Nanobody edits against a DUF722 protein from Lactococcus lactis

A surface that mixes greasy and charged side chains asks two things of a binder: cover the hydrocarbon closely, and offer a partner to any polar group that loses its water. The site on this DUF722 domain-containing protein from Lactococcus lactis is such a surface, largely helical, with leucine, isoleucine and methionine lying beside aspartate and lysine. All structures and outcomes here are model predictions, and experiments might show something different.

The target sequence is: MSDKTDKLIEEYISGILDIKIKYRERELSLEGNNLSKDTILQMLKIRKDLFDDLMNMIKGQPIERIIISRFLYHLTWLEVGERLCLEESTARKKYYQFKKIVNEIFKKI

The starting nanobody sequence is: EVQLVESGGGLVQAGESLRLSCAASGSDFIPLSMGWYRQPPGKQREGVAAIRLFGTANYAESVKGRFAISKANAKNTVYLQMNSLRPEDTAVYYCKVRVQTEDYWGQGTQVTVSS

Here is the predicted structure of the unmutated complex.
């Protein structure tokens, strides 16, 4: 990632975060460990819940399509702009604003 | 530490409305979830409604359509608008706030609905 925040967003959008949660749950179950007490699993679930909530807030807004195009379909910024009928600079600016929100919240948790 | 101040409880007639408030205060914290639980007389505490940091809300089936949860982020305050109250809504209502993995609870406020 250009930074950690890009990676966090990509992990969520691509489904990797869901896989990490499922893998950790299986690992703990095979070891007989208490899932509710595992710090790693709890932080992964907090990340998932925060992203689910945030994506619900932006549902139907242009930023939703920008994020999906960028991180699920791996479009370049030029291609995002073309697909969504936005100037590339506008798409980048909307993403930067979203990224600031993610960065500020995840720093505090 | 997070401190919770609940208000808005009382005695009302069936069919009337009440609005509960819960103000969370403390040094620089982010409430991941804020919500309301209730404990009816002689029963276990049950969830009523919760609202997440970015506004996703959920409700117990028994209150859907009658209760509405909302919040004022600038005030770290959550509200529960309770409409069309019924005698079975009588309970002590507790505010709950989640900060990271820790839950903080209010002292409870009595809501009594007479027929």
């Amino acid at each position: 990632m250009s930074d950690k925040t890009d990676k966090l967003i990509e992990e969520y959008i691509s489904g990797i975060l869901d896989i990490k949660i499922k893998y950790r749950e299986r690992e703990l179950s095979l070891e007989g460990n208490n899932l509710s007490k595992d710090t790693i699993l709890q932080m992964l679930k907090i990340r998932k819940d925060l992203f689910d909530d945030l994506m619900n807030m932006i549902k139907g807004q242009p930023i939703e399509r920008i994020i999906i195009s960028r991180f699920l379909y791996h479009l370049t910024w030029l291609e995002v702009g073309e697909r969504l009928c936005l100037e590339e600079s506008t798409a980048r600016k909307k993403y930067y604003q979203f990224k600031k929100i993610v960065n500020e919240i995840f720093k505090k948790i | 530490e997070v401190q919770l101040v609940e208000s808005g409880g009382g005695l009302v007639q069936a069919g009337e409305s009440l609005r509960l408030s819960c103000a969370a205060s403390g040094s620089d914290f982010i409430p991941l979830s804020m919500g309301w639980y209730r404990q009816p007389p002689g029963k276990q505490r049950e969830g009523v409604a919760a609202i997440r940091l970015f506004g996703t809300a959920n409700y117990a089936e028994s209150v859907k359509g009658r209760f509405a949860i909302s919040k004022a982020n600038a005030k770290n305050t959550v509200y529960l608008q309770m409409n069309s109250l019924r005698p079975e809504d009588t309970a002590v209502y507790y505010c709950k706030v989640r900060v990271q993995t820790e839950d903080y609870w209010g002292q409870g406020t009595q809501v009594t609905v007479s027929s």

Numbering runs sequentially along each chain and follows no antibody scheme. At the start, the binder's CDR1 loop lies against target L50 and K108, with a salt bridge from binder D28 to that lysine. CDR2 sits around target D53 and reaches the neighboring hydrophobic residues. Every edit is to the binder, and each step is made on and compared with the running best, initially the starting design.

Step 1 is L32->I, in CDR1, and it underperforms in silico. The leucine rests against target L50, whereas the isoleucine variant cannot be placed on the target with confidence. The two side chains are the same size, so shape may be the issue: isoleucine branches nearer the backbone and could fit less well. The leucine stays.

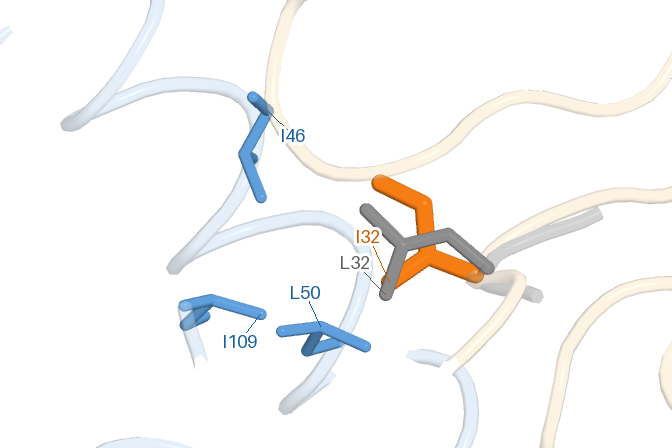
Binder L32->I near target I46, L50 and I109, with the old side chain in gray, the new one in orange and target residues in blue. Throughout, dashed lines are the polar contacts of just the one model drawn; the text follows the consensus of the predictions, so the two can differ.

Step 2 combines L32->F with F54->L, in CDR2, and the predicted effect is strongly negative. Binder F54 lies against target D53, L54, M57, I101 and I105, and its backbone hydrogen-bonds to D53. The variant shrinks this side chain while enlarging the one beside target L50, and it has no reliable bound position. The loss cannot be divided between the edits, and both are dropped.

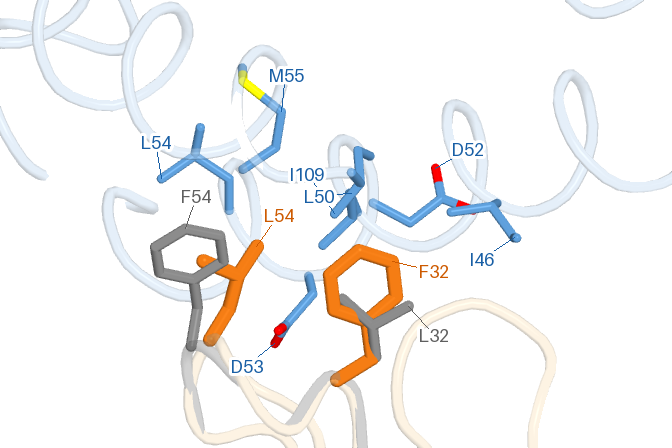
L32->F and F54->L overlaid on the earlier design's pose, near target L50, D53 and L54.

In step 3, I30->V in CDR1 performs about the same in silico. Valine touches target K108 just as isoleucine does, which suggests that this contact does not need the extra carbon. With no gain, the running best keeps I30.

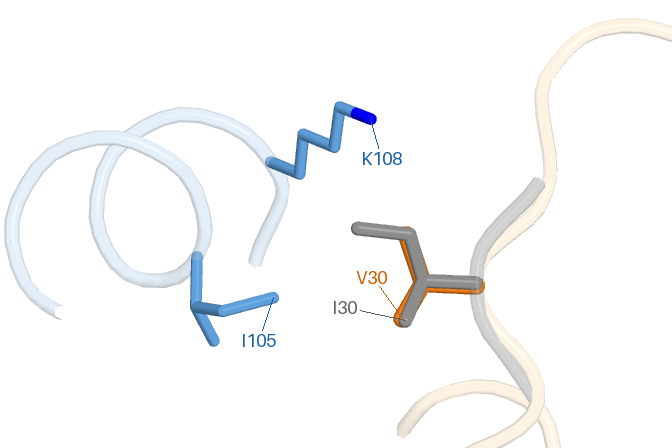
I30->V beside target I105 and K108.

Step 4 pairs R52->K in CDR2 with R98->Q in CDR3, and is computed to be favorable. The lysine lies against target D53, as the arginine did, and preserves a positive charge near that acid. Binder R98 had no consistent contact, and the glutamine only grazes target I46. These small differences do not explain the gain or show which edit supplies it. Both enter the running best.

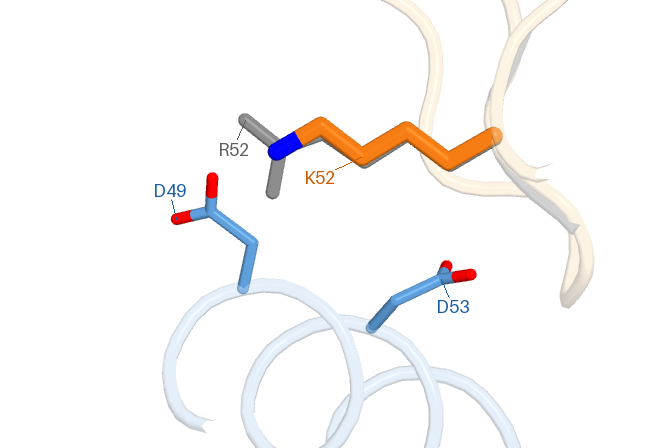
R52->K beside target D49 and D53.

Step 5, F54->W, underperforms by a wide margin in silico. In the running best, the phenylalanine sits among target D53, L54, M57 and I101; with tryptophan, the placement of the binder becomes uncertain. Aromatic character alone is evidently not enough, and the larger double ring may overfill the space. F54 remains.

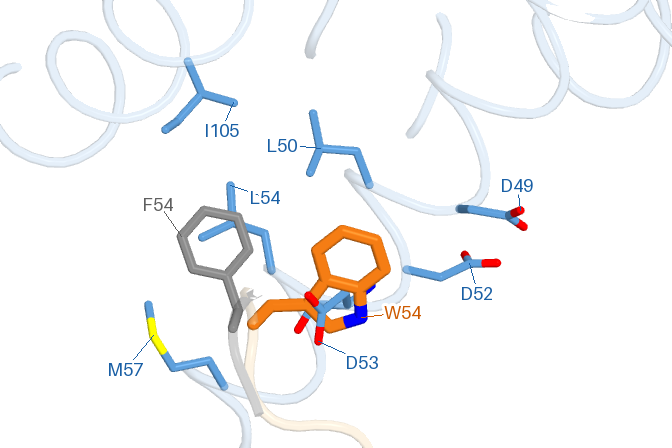
F54->W superimposed on the earlier design's pose, among target D53, L54, M57 and I105.

Step 6 makes L32->A and F54->L, a pair computed to be strongly unfavorable. Alanine is probably too short to reach target L50 as binder L32 does, and leucine offers less surface than phenylalanine to target L54, M57 and I101. No dependable complex emerges to confirm either explanation, and neither edit is kept.

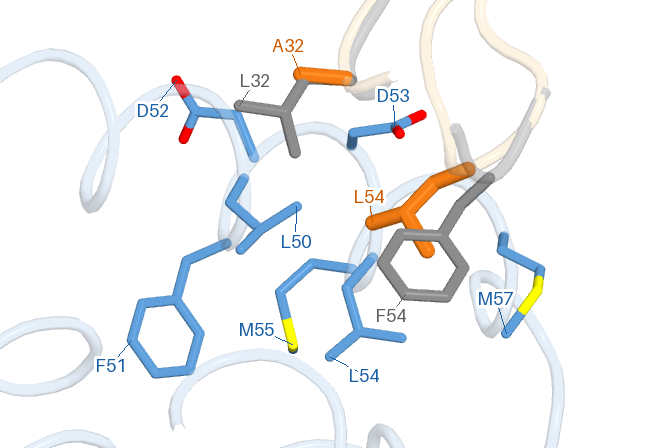
L32->A and F54->L laid over the earlier design's pose, near target L50, L54 and M57.

For step 7, K52->W with F54->L, the predicted effect is again strongly negative. The charged, flexible chain beside target D53 becomes a bulky neutral ring, and the phenyl ring next to target L54 and M57 is lost. The binder finds no well-defined position. Since the edits come together, this says little about tryptophan alone, and both are discarded.

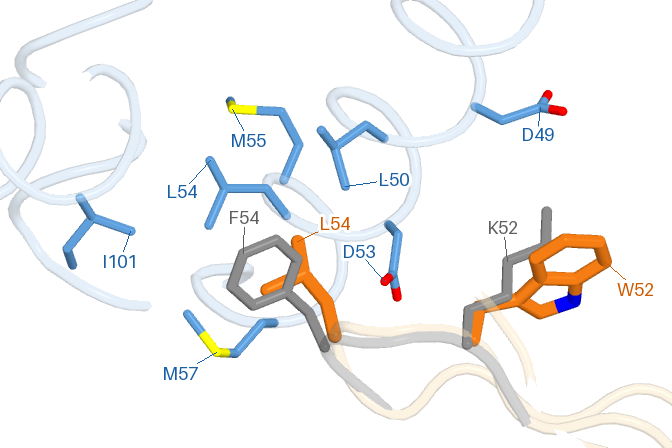
K52->W and F54->L on the earlier design's pose, near target D49, D53, L54 and M57.

Step 8 joins L32->F to T56->I, in CDR2, and underperforms badly in silico. Binder T56 hydrogen-bonds to target D53 and N56, and isoleucine has no hydroxyl to offer them. Phenylalanine meanwhile adds bulk where binder L32 meets target L50. Either could explain why the variant cannot be placed reliably, and the running best is unchanged.

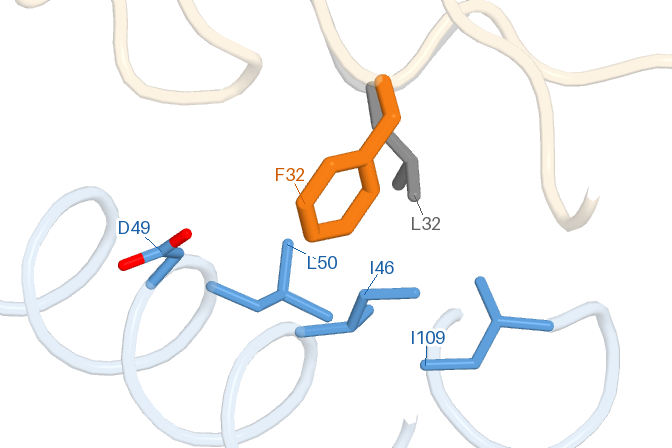
L32->F overlaid on the earlier design's pose, near target I46, D49 and L50.

Step 9 is F54->L alone, which is computed to be strongly unfavorable. The ring's fit against target D53, L54, M57 and I101 gives way to an uncertain pose. This edit could therefore account for steps 2, 6 and 7, although it does not clear its partners there. With both leucine and tryptophan faring poorly, the position seems to need the size and flat shape of a phenyl ring. F54 is retained.

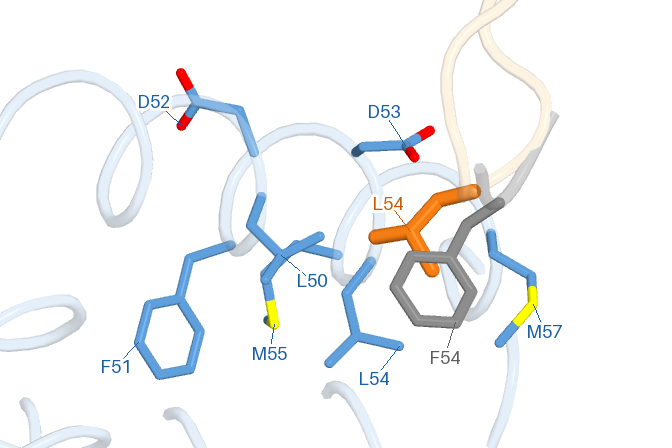
F54->L superimposed on the earlier design's pose, near target L50, D53, L54 and M57.

Step 10 brings Q98->Y and T101->S to CDR3, with a large negative predicted effect. Binder Q98 only brushes target I46, and binder T101 is in light contact with target Q42, M43 and I46. Such marginal contacts do not explain why the variant lacks a trustworthy pose, though a change in loop shape might. Neither edit carries forward.

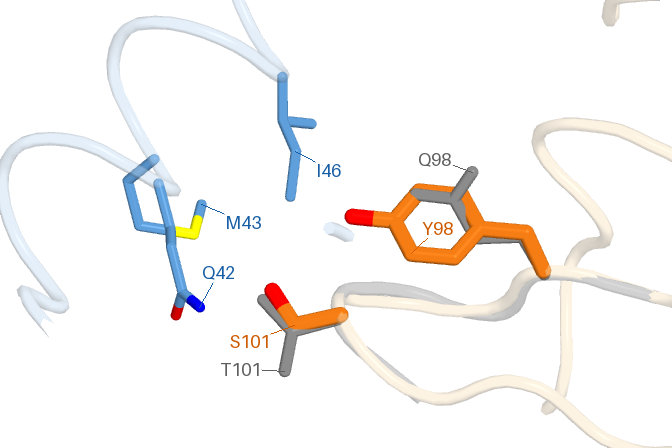
Q98->Y and T101->S laid over the earlier design's pose, near target Q42, M43 and I46.

In step 11, L53->N in CDR2 underperforms severely in silico. Binder L53 leans on target I105 while its backbone hydrogen-bonds to target D53. Asparagine has the same backbone groups, yet the variant's position is unresolved. A likely reason is that a polar amide makes a poor neighbor for isoleucine, giving up water without gaining a partner. The edit is dropped.

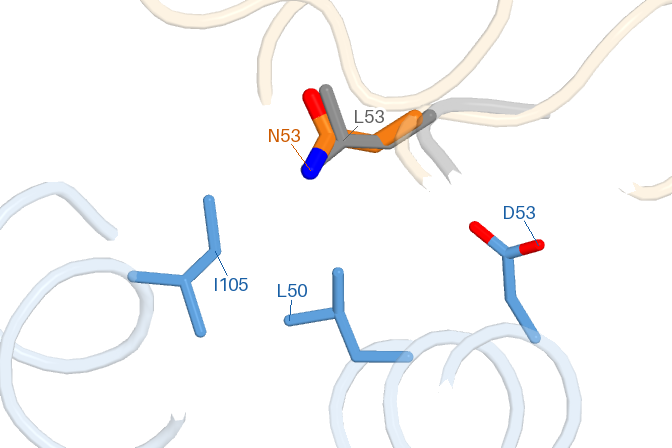
L53->N near target L50, D53 and I105.

Step 12 combines L53->N and F54->W, and is computed to be strongly unfavorable. It alters the adjacent side chains that cover target I105, L54, M57 and I101, and no convincing complex results. Each edit is costly alone, and there is no sign that one makes up for the other. The running best is still the design from step 4.

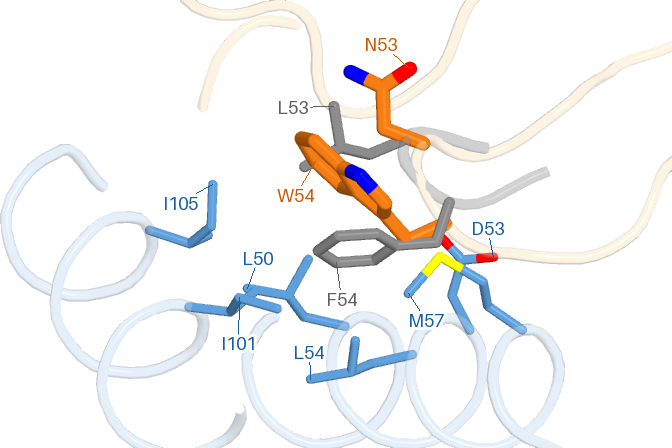
L53->N and F54->W on the earlier design's pose, near target L54, M57, I101 and I105.

Step 13 is F29->R, in CDR1, and the predicted effect is strongly positive. The phenylalanine had no lasting contact with the target. Arginine lies along target I109, the last residue of the chain shown, and hydrogen-bonds to its backbone. A long side chain tipped with hydrogen-bond donors plausibly suits this exposed end. Binder I30 also gains a backbone-to-backbone hydrogen bond with target K108, and binder L32 reaches target I46. The gain comes despite binder F54 losing contact with target I101 and binder Q100 with target I109. R29 joins the running best.

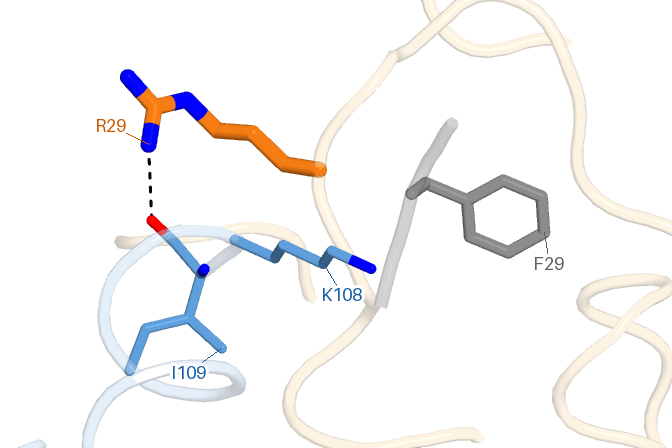
F29->R beside target K108 and I109.

Step 14, T56->I alone, is computed to be unfavorable. The threonine's hydrogen bonds to target D53 and N56 disappear, and isoleucine merely rests against D53. Binder L53 and F54 lose their backbone bonds to that aspartate too, suggesting that the threonine helps hold the whole loop in place. Binder K52 gains salt bridges to target D49 and D53, and binder T101 meets target M43, but these apparently do not compensate. T56 stays.

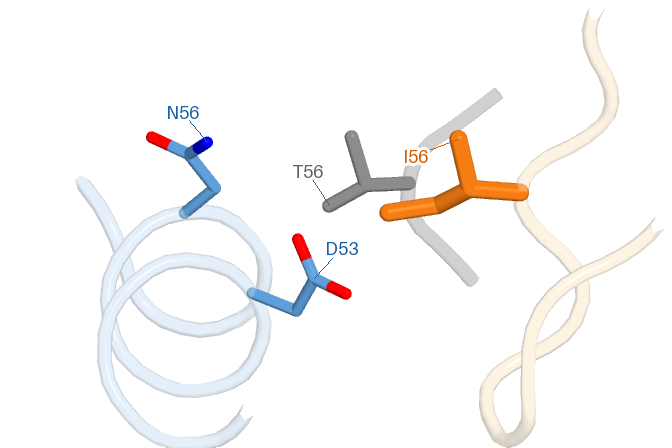
T56->I beside target D53 and N56.

Step 15 makes L53->F and V99->I, in CDR2 and CDR3, and outperforms the running best in silico. The phenylalanine keeps the backbone bond to target D53 and the contact with target I105, consistent with a preference for a hydrophobic side chain here. Binder position 99 has no stable target contact before or after. In CDR1, binder I30 now meets target L50, I105 and I109, while binder L32 lets go of L50 and I109. This rearrangement may contribute, but neither edit can be credited separately. Both are carried forward.

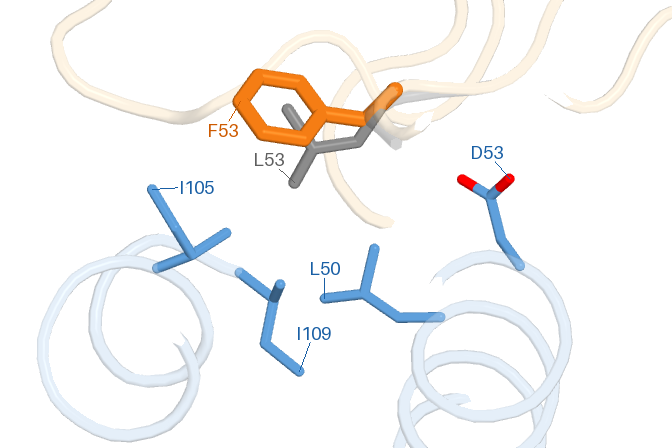
L53->F near target L50, D53, I105 and I109.

For step 16, R29->L with T101->S, the predicted effect is large and negative. Leucine loses both the hydrogen bond and the side-chain contact with target I109, while serine skims target Q42 and I46 much as threonine did. Binder L32 regains target L50, and binder F54 slips away from target M57. Losing the arginine is the likelier cause given step 13, but T101->S also appears in step 10 and is never tested alone. Neither edit is kept.

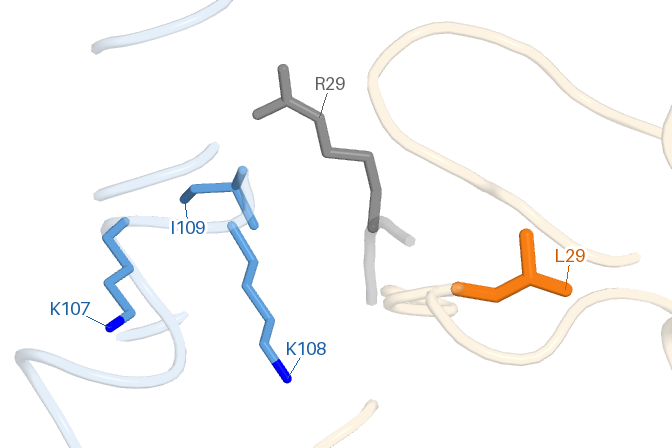
R29->L near target K107, K108 and I109.

The overall best is the design from step 15, carrying F29->R, R52->K, L53->F, R98->Q and V99->I. It far outperforms the starting design in silico, and its interface is predicted with confidence.

Its sequence is: EVQLVESGGGLVQAGESLRLSCAASGSDRIPLSMGWYRQPPGKQREGVAAIKFFGTANYAESVKGRFAISKANAKNTVYLQMNSLRPEDTAVYYCKVQIQTEDYWGQGTQVTVSS

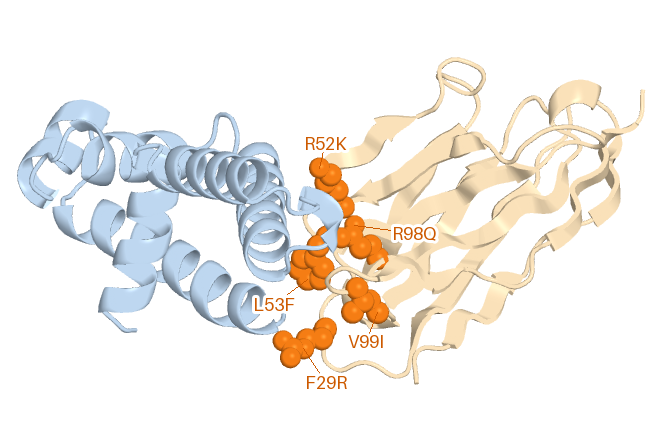
The final complex, with the target in pale blue, the binder in pale orange and side chains that differ from the start as orange spheres.

For this target, the predictions favor a hydrophobic center held by hydrogen bonds on either side. Binder position 54 favors phenylalanine, which in the final model covers target L50, L54, M57, I101 and I105. Position 53 favors a hydrophobic side chain, leucine or phenylalanine, against target I105. Target D53 anchors CDR2 through the backbone of binder residues 53 to 56, with binder K52 alongside, and position 56 favors threonine, which hydrogen-bonds to both D53 and target N56.

At the target's chain end, the predictions favor arginine at binder position 29, bonding to the backbone of target I109, as binder Q100 also does in the final model. Binder I30 and L32 supply aliphatic cover, the former over target L50, I105, K108 and I109 and the latter at target I46. Valine is tolerated at position 30, though only tested before that residue gained its wider contacts.

The predictions argue against leucine or tryptophan at binder position 54, asparagine at 53, and isoleucine at 32 or 56. They also disfavor phenylalanine at 29 and, less certainly, leucine there. Even lightly touching CDR3 residues call for care, since the paired edit at 98 and 101 carries a large predicted cost.